The starting design was an 89-residue helical minibinder set against an AraC-type DNA-binding protein from Hyphomicrobiales. Its second helix lay along the target's N-terminal helix and the loop after it, while its long third helix ran across a broad surface of aromatic and charged residues. The structures and binding effects described here were all calculated, and none was measured.

Target sequence: METSEAQLHEQLQGKKPVPSLKFSTEPFQKKEQFDAWCDFTTTMSDLKSVAPVTEGFRGRVTSYHLDRLLLTNFELSPMSFTFTKEIVRKSNFDHWCLSIATKGSALSQSDTGSFRATPGKLVLHSYAKPFVGAMDDISYAGLFFSRDDFWDIADALDQNEHQEVSGPMSSIVGDFILSLNNRIDSLTRTESIAVSEAFGHLVRAMVRQTPDALEEAKAPIAAAQFDRARRFIANNLKSPNLSPEMICAGLGISRRQLYYLFGRHGGVVNFIRNRRLAACYNALTRGDEKKLVSSVAYEFGFTNSSTFCRQFQSRYGFSPTEARSAWLSRQKLPGEENGTLSDWLGWLSDA

Starting design: DQERLREELRELAKEFFRLLLDTIRDSDSESLRRYARLSVEELPEFMKNVNDDNLERALRDLRREFRQFRFYLRFHRRLDRFDRRRRRR

Here is the predicted structure of the unmutated complex.
Amino acid sequence: METSEAQLHEQLQGKKPVPSLKFSTEPFQKKEQFDAWCDFTTTMSDLKSVAPVTEGFRGRVTSYHLDRLLLTNFELSPMSFTFTKEIVRKSNFDHWCLSIATKGSALSQSDTGSFRATPGKLVLHSYAKPFVGAMDDISYAGLFFSRDDFWDIADALDQNEHQEVSGPMSSIVGDFILSLNNRIDSLTRTESIAVSEAFGHLVRAMVRQTPDALEEAKAPIAAAQFDRARRFIANNLKSPNLSPEMICAGLGISRRQLYYLFGRHGGVVNFIRNRRLAACYNALTRGDEKKLVSSVAYEFGFTNSSTFCRQFQSRYGFSPTEARSAWLSRQKLPGEENGTLSDWLGWLSDA
Amino acid sequence: DQERLREELRELAKEFFRLLLDTIRDSDSESLRRYARLSVEELPEFMKNVNDDNLERALRDLRREFRQFRFYLRFHRRLDRFDRRRRRR
Repeated sequence: METSEAQLHEQLQGKKPVPSLKFSTEPFQKKEQFDAWCDFTTTMSDLKSVAPVTEGFRGRVTSYHLDRLLLTNFELSPMSFTFTKEIVRKSNFDHWCLSIATKGSALSQSDTGSFRATPGKLVLHSYAKPFVGAMDDISYAGLFFSRDDFWDIADALDQNEHQEVSGPMSSIVGDFILSLNNRIDSLTRTESIAVSEAFGHLVRAMVRQTPDALEEAKAPIAAAQFDRARRFIANNLKSPNLSPEMICAGLGISRRQLYYLFGRHGGVVNFIRNRRLAACYNALTRGDEKKLVSSVAYEFGFTNSSTFCRQFQSRYGFSPTEARSAWLSRQKLPGEENGTLSDWLGWLSDA
Repeated sequence: DQERLREELRELAKEFFRLLLDTIRDSDSESLRRYARLSVEELPEFMKNVNDDNLERALRDLRREFRQFRFYLRFHRRLDRFDRRRRRR
């Protein structure tokens, strides 16, 4: 029964708080504060402090995981930032951010647009393209969301990226972000999931009110098919029989439609492989030191240990054995490029 | 088939419960300990309400929550790196 199923799900999410990440440079010595901030945010951008590093750098972040959204608050000393083509290529971070400042200002520029963030102005930007800019003692809140969760309006968002978002819906979305930010510590995990769904409807309404954006938006039917396909893959990820044919049969869609849905991922086979590699990474970094690396690979549908190791190495820059050893010893791996904030933001892509 | 699913659910719940208790005992993060304490309170009520009609959904939901908790734990390991660096200076 519907009530029974909804209540069961809510019992697992219940009264517990929204998962959160908090970091501040304040406890560090002044001369180390900027380096600590850069280490925390590695792969977000190249940063330069405006003031001499020895004078200190205030960096504070609080981020909340609302299922399909991350609500992130920043308080930052003046700095410049560069998000290069190399960082874009090396990161798996392709999210959009809708943000609103409460104090201070920022300028940002990409090849598709520019914006000046000032208090009360809603801005949209993407981490899928390079950008540069600077900020001046800013406080702001942003909602991060993935391209996969907003697959149907991704092209429409790209046409409006790196700009101030105007119009009456932008004021409503900005007020939503600020209200959520003020109340997030009072929300339960169940409530935050409902909020995440509500934001999805608001963003889609905002996008679909402009004539050009309406033409770029994908049909709701295709968006539902993409979500069902992602869910089908997640539920069958461990099966060595998972294939494009199995997905097509399970969902009642054609191979042509399946390739259309996963075009941005380089095809459904590539999507499956990357999800399997991520699952193996997480299994290896949980401290179960008794499992063989090959057993983990086999559990997640790889059929050849050597192929798994090569693909894992290619994706992460280190071997599966190195990943487990570094986790057990709580060390950062050589060649690991993601900082803690980038990994946290990447959680949206892995969920 | 139903008996296999029940056994999988019991084993996952035992593993999850052990991980939650270990987290309460061992973690330096108060926010993570609070999350774990509340999960310990919620898990028995969840298990009590599982029946034959909802068994497959219950297993799927518990797997998802266990996976989410393990992601959350992973990030606290990375935060410990910053704390160790701070203490060494």

The first round tried F66→T in the binder's third helix, where the phenylalanine only grazed the target's R286. Predicted affinity was essentially unchanged. Threonine made no lasting contact with the target, suggesting that the ring had contributed little, and the substitution was not kept.

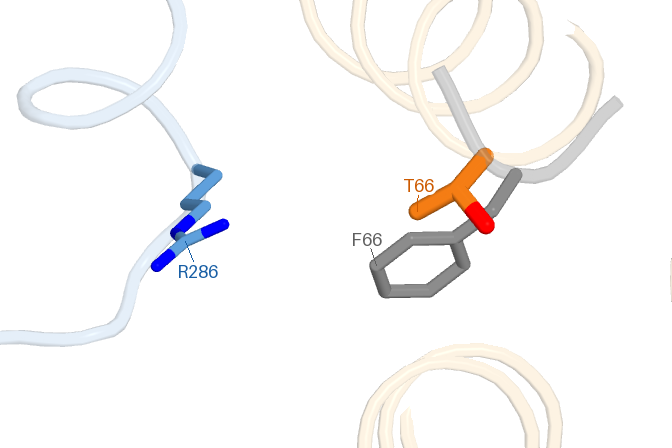
F66→T near the target's R286, with the old side chain in gray, the new one in orange and target residues in blue. Throughout, dashed lines are the polar contacts of just the one model drawn; only those that persist from model to model count as bonds in the text.

Next came R74→Q, further along that helix. The arginine had rested against the target's Y281 and W327 and formed a salt bridge with its D343. The predicted effect was neutral. Glutamine instead touched the target's R286 and hydrogen-bonded to it, perhaps trading one modest set of interactions for another. The starting design remained the best design so far.

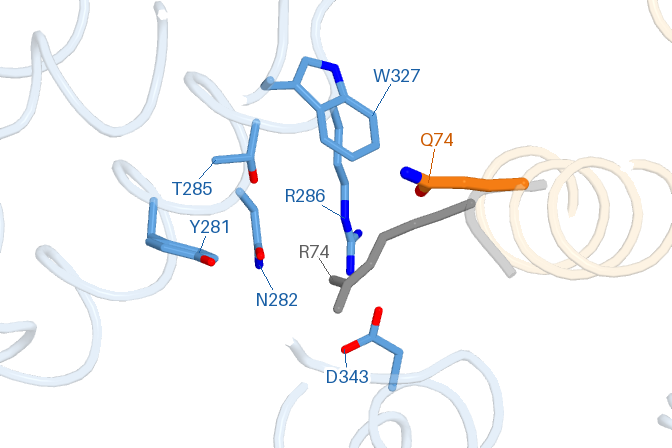
R74→Q with the target's Y281, N282, T285, R286, W327 and D343.

L38→A shortened a side chain in the second helix that leaned on K16 in the target's loop. This variant was a better predicted binder and was carried forward. Alanine touched both K15 and K16, the binder's E41 gained a salt bridge to K15, and its E42 reached the target's L12 and Q13. The smaller side chain probably let the helix settle closer to the loop, so that the neighbouring glutamates could engage.

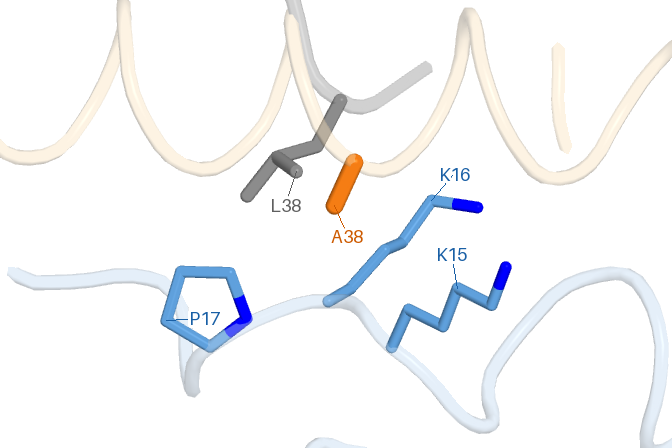
L38→A beside the target's K15, K16 and P17.

The following round combined E41→D + E65→R + F71→Y. E41 had paired with the target's K15. In the third helix, E65 had touched the target's L12, hydrogen-bonded to Q13 and formed a salt bridge with R189, while F71 lay against the target's W347. Predicted affinity decreased sharply, and the set was discarded. The variant could not be placed reliably on the target, so there were no new contacts to interpret. Putting a positive charge next to R189 is a plausible cause, but the three substitutions were not tested separately.

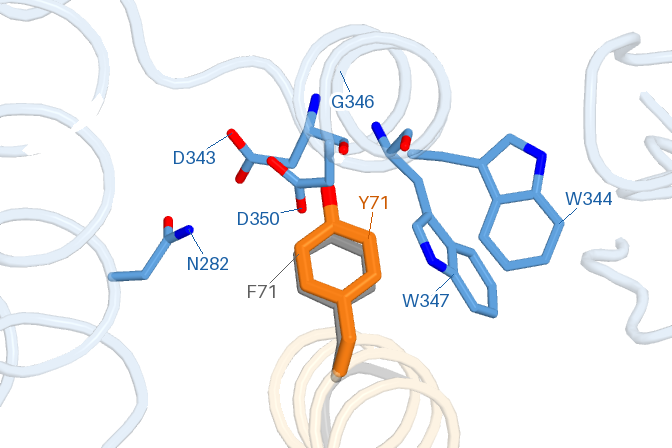
F71→Y, with the variant laid onto the earlier design's pose, among the target's N282, D343, W344, G346, W347 and D350.

R78→K altered a third-helix arginine that formed a salt bridge with the target's D343 but also sat near the like-charged R286. It made no real difference to predicted affinity and was not adopted. Lysine preserved the bridge and touched the target's T340, so either positive side chain seemed to serve.

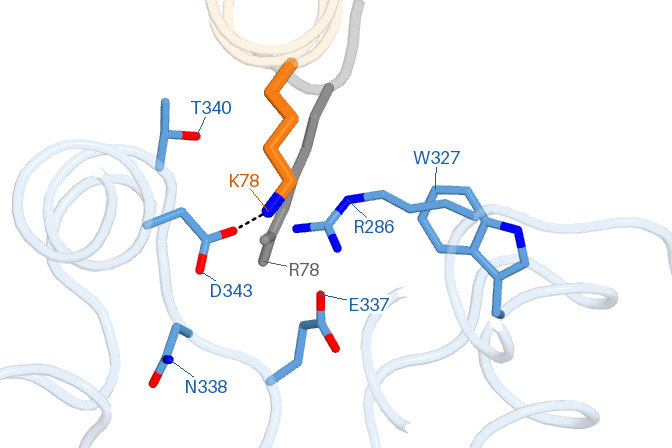
R78→K with the target's R286, W327, E337, N338, T340 and D343.

Q68→F put an aromatic ring midway along the third helix, where glutamine had hydrogen-bonded to the target's R189. The variant was neither a better nor a poorer predicted binder. Phenylalanine nestled among the target's P19, H65, R189 and W347, but the glutamine's hydrogen bond was gone, as was the one from the binder's E65 to Q13. The added packing may only have paid for the lost polar contacts, and glutamine stayed.

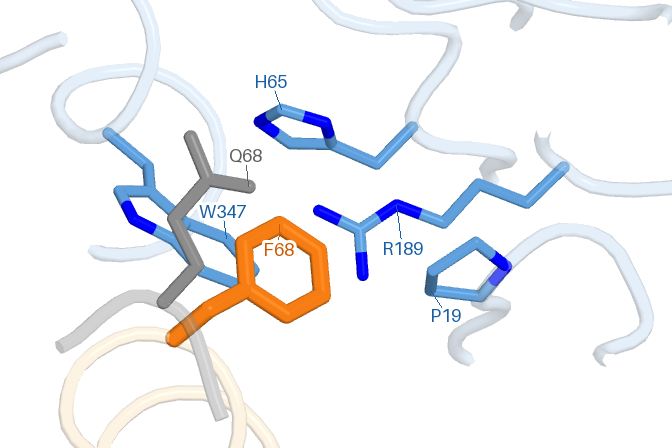
Q68→F among the target's P19, H65, R189 and W347.

Near the end of the third helix, R86→Y replaced an arginine that touched the target's F28 and D35 and made salt bridges with its E32 and D39. Predicted affinity increased, making this the best design so far. Tyrosine lay against F28, E32, D35 and A36 and hydrogen-bonded to D39, while the binder's R85 picked up a salt bridge to that same aspartate. Although the patch is acidic, it also offers nonpolar surface. A ring that covers it while donating a hydrogen bond probably fits better than a flexible charged chain.

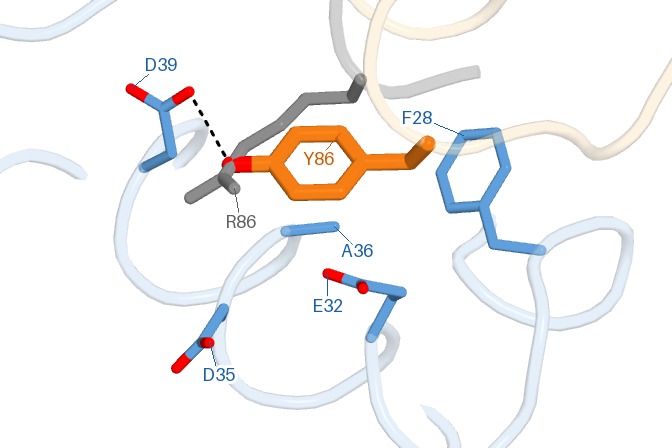
R86→Y with the target's F28, E32, D35, A36 and D39.

Then came H76→Q, at a third-helix histidine that hydrogen-bonded to the backbone of the target's S20, in a strand. The predicted effect was positive, and the substitution was retained. Glutamine itself had no persistent partner on the target. Elsewhere, the binder's F75 traded contact with the target's D343 for T340, its F82 reached A36 and its D83 reached F28. The helix may have reseated a little, but the contacts do not clearly explain the gain.

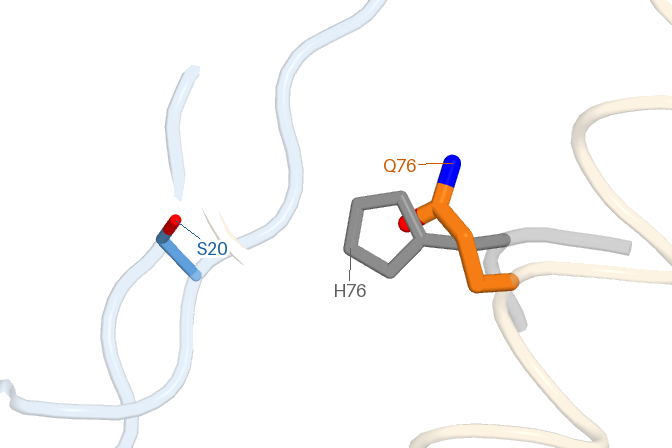
H76→Q beside the target's S20.

A38→L restored the original leucine where alanine had been touching the target's K15 and K16. Predicted affinity was lower, so alanine stayed. Leucine contacted only K16, and the binder lost the salt bridge from E41 to the target's K15, the contact from R34 to P17 and the hydrogen bond from S31 to S20. This agreed with the earlier round at this position and supported the idea that bulk here holds the second helix away from the loop.

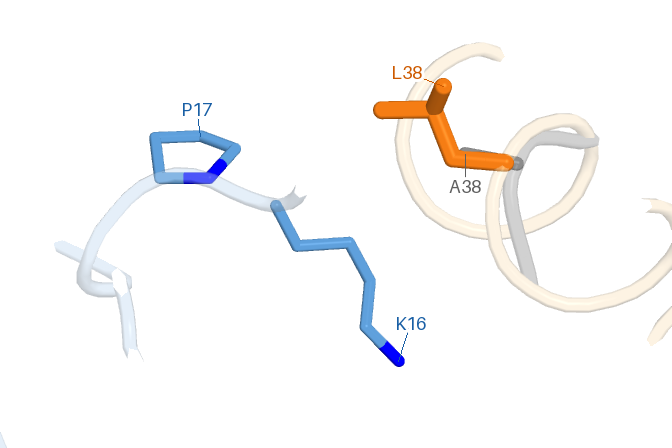
A38→L near the target's K16 and P17, with the old binder laid onto the new pose.

Y72→L changed a third-helix tyrosine that sat against the target's P19, W344 and W347 and hydrogen-bonded to the backbone of S20. This substitution was expected to hurt binding and was dropped. Leucine still touched the proline and both tryptophans but could not make the hydrogen bond, and the binder's S31 and E41 also lost their polar contacts. Hydrophobicity alone was apparently not enough. The hydroxyl, the flat ring or both probably helped fix the binder in place.

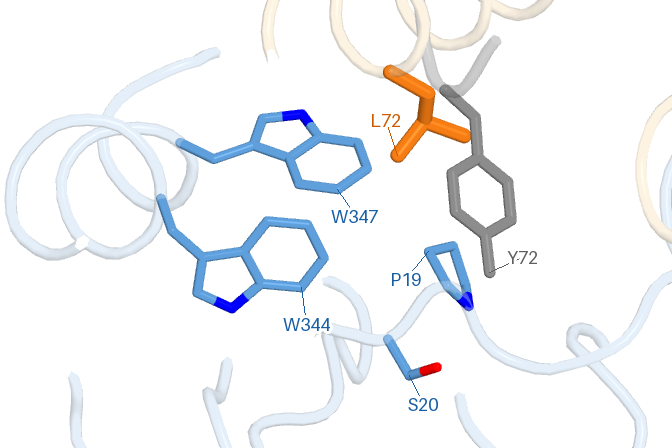
Y72→L with the target's P19, S20, W344 and W347.

Another round brought together N49→S + D61→I + R88→K. In the second helix, N49 had touched and hydrogen-bonded to the target's Q11. In the third, D61 only brushed the target's H9 and L12, and R88 had no regular partner. The combination was a better predicted binder and became the best design so far. Serine kept the hydrogen bond to Q11, isoleucine settled against the target's L8 and H9, and lysine remained unengaged. The binder's L79 also gained contact with the target's F23. Replacing a carboxylate with a hydrophobic side chain beside a leucine-bearing helix is an appealing explanation, though no variant separated it from the other two substitutions.

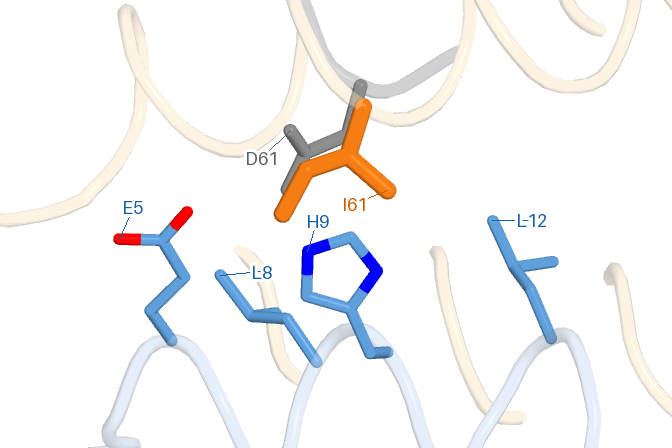
D61→I beside the target's E5, L8, H9 and L12.

E65→D shortened the glutamate that by then touched the target's L12, hydrogen-bonded to Q13 and formed salt bridges with both K16 and R189. Predicted affinity stayed about level, and glutamate was kept. Aspartate held on to L12 and K16 but no longer reached Q13 or R189. A negative charge in this basic neighbourhood may matter more than the exact partners it finds.

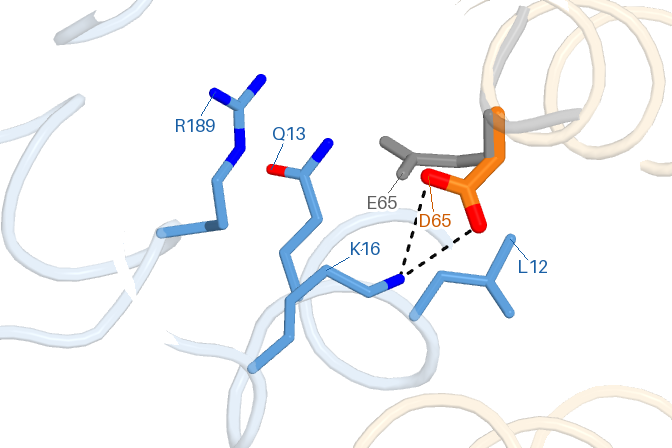
E65→D with the target's L12, Q13, K16 and R189.

Q68→F was then tried on the updated binder, whose glutamine still hydrogen-bonded to the target's R189. It was expected neither to help nor to hurt, and was left out. The ring again met the target's P19, H65, R189 and W347, this time with the loss of the salt bridge from the binder's E65 to K16. As before, extra packing seemed to come at the expense of nearby polar contacts.

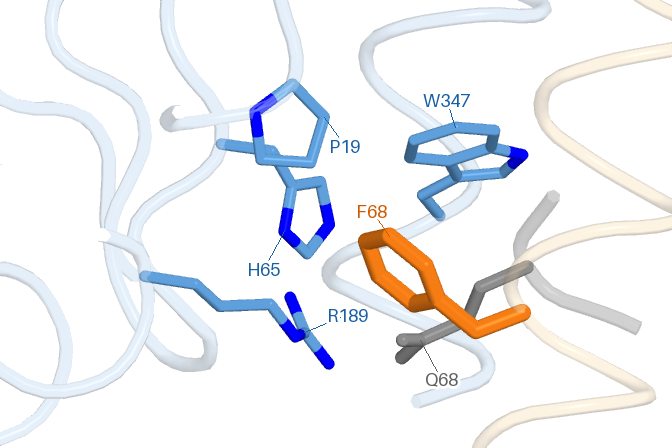
Q68→F with the target's P19, H65, R189 and W347.

S31→E placed a charge in the second helix, where serine had hydrogen-bonded to the target's S20. The predicted effect was negligible. Glutamate formed a salt bridge with the target's K22 instead, apparently an even exchange, and serine was retained.

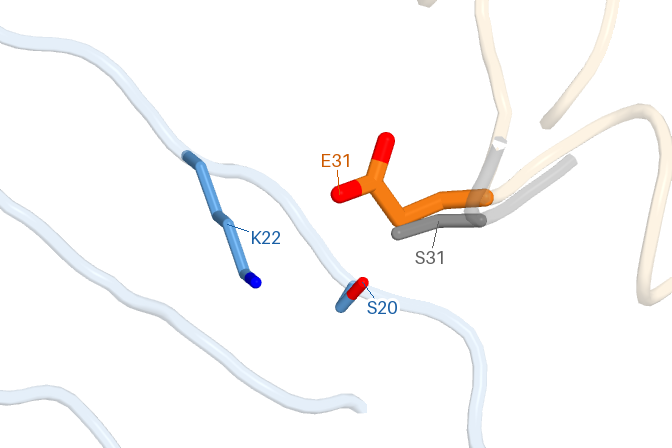
S31→E near the target's S20 and K22.

The best design overall therefore carried L38→A + N49→S + D61→I + H76→Q + R86→Y + R88→K. Its predicted affinity was far higher than that of the starting design, and its interface was modelled with confidence.

Final design: DQERLREELRELAKEFFRLLLDTIRDSDSESLRRYARASVEELPEFMKSVNDDNLERALRILRREFRQFRFYLRFQRRLDRFDRRYRKR

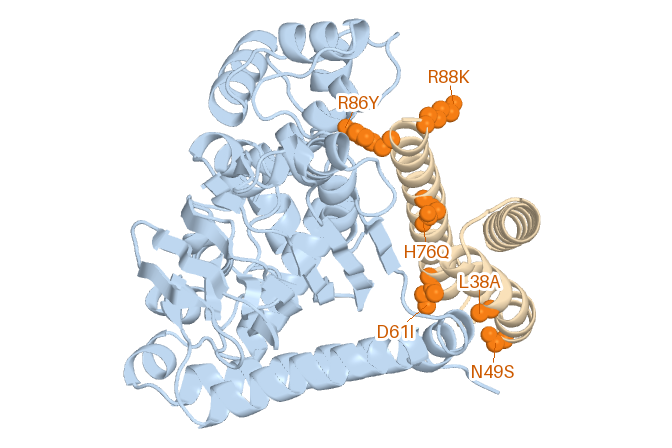
The whole final complex, with the target in pale blue, the binder in pale orange and the side chains that differ from the start as orange spheres.

Taken together, the predictions favored a binder that fits closely along the target's K15–P19 loop. That meant a small residue at binder position 38, with Y35 covering the loop and acidic residues at 41, 42 and 65 facing the target's K15, K16 and R189. Nonpolar side chains at binder positions 46 and 61 covered the target's N-terminal helix around L8, although I61 was only tested in combination. Along the third helix, the predictions favored tyrosine over leucine at 72, against the target's P19, S20, W344 and W347, and tyrosine over arginine at 86, between its F28 and D39. The binder's F71, F75, L79 and F82 supplied much of the remaining hydrophobic contact, though none was varied alone. Glutamine was preferred to histidine at 76, for unclear reasons.

Binder positions 31, 66, 68, 74 and 78 tolerated the alternatives tried without any predicted gain, as did 65 when it stayed acidic. The things to avoid were leucine's bulk at 38, the loss of tyrosine at 72, and the combination E41→D + E65→R + F71→Y, in which the charge reversal was the likeliest but unproven source of the drop in predicted affinity.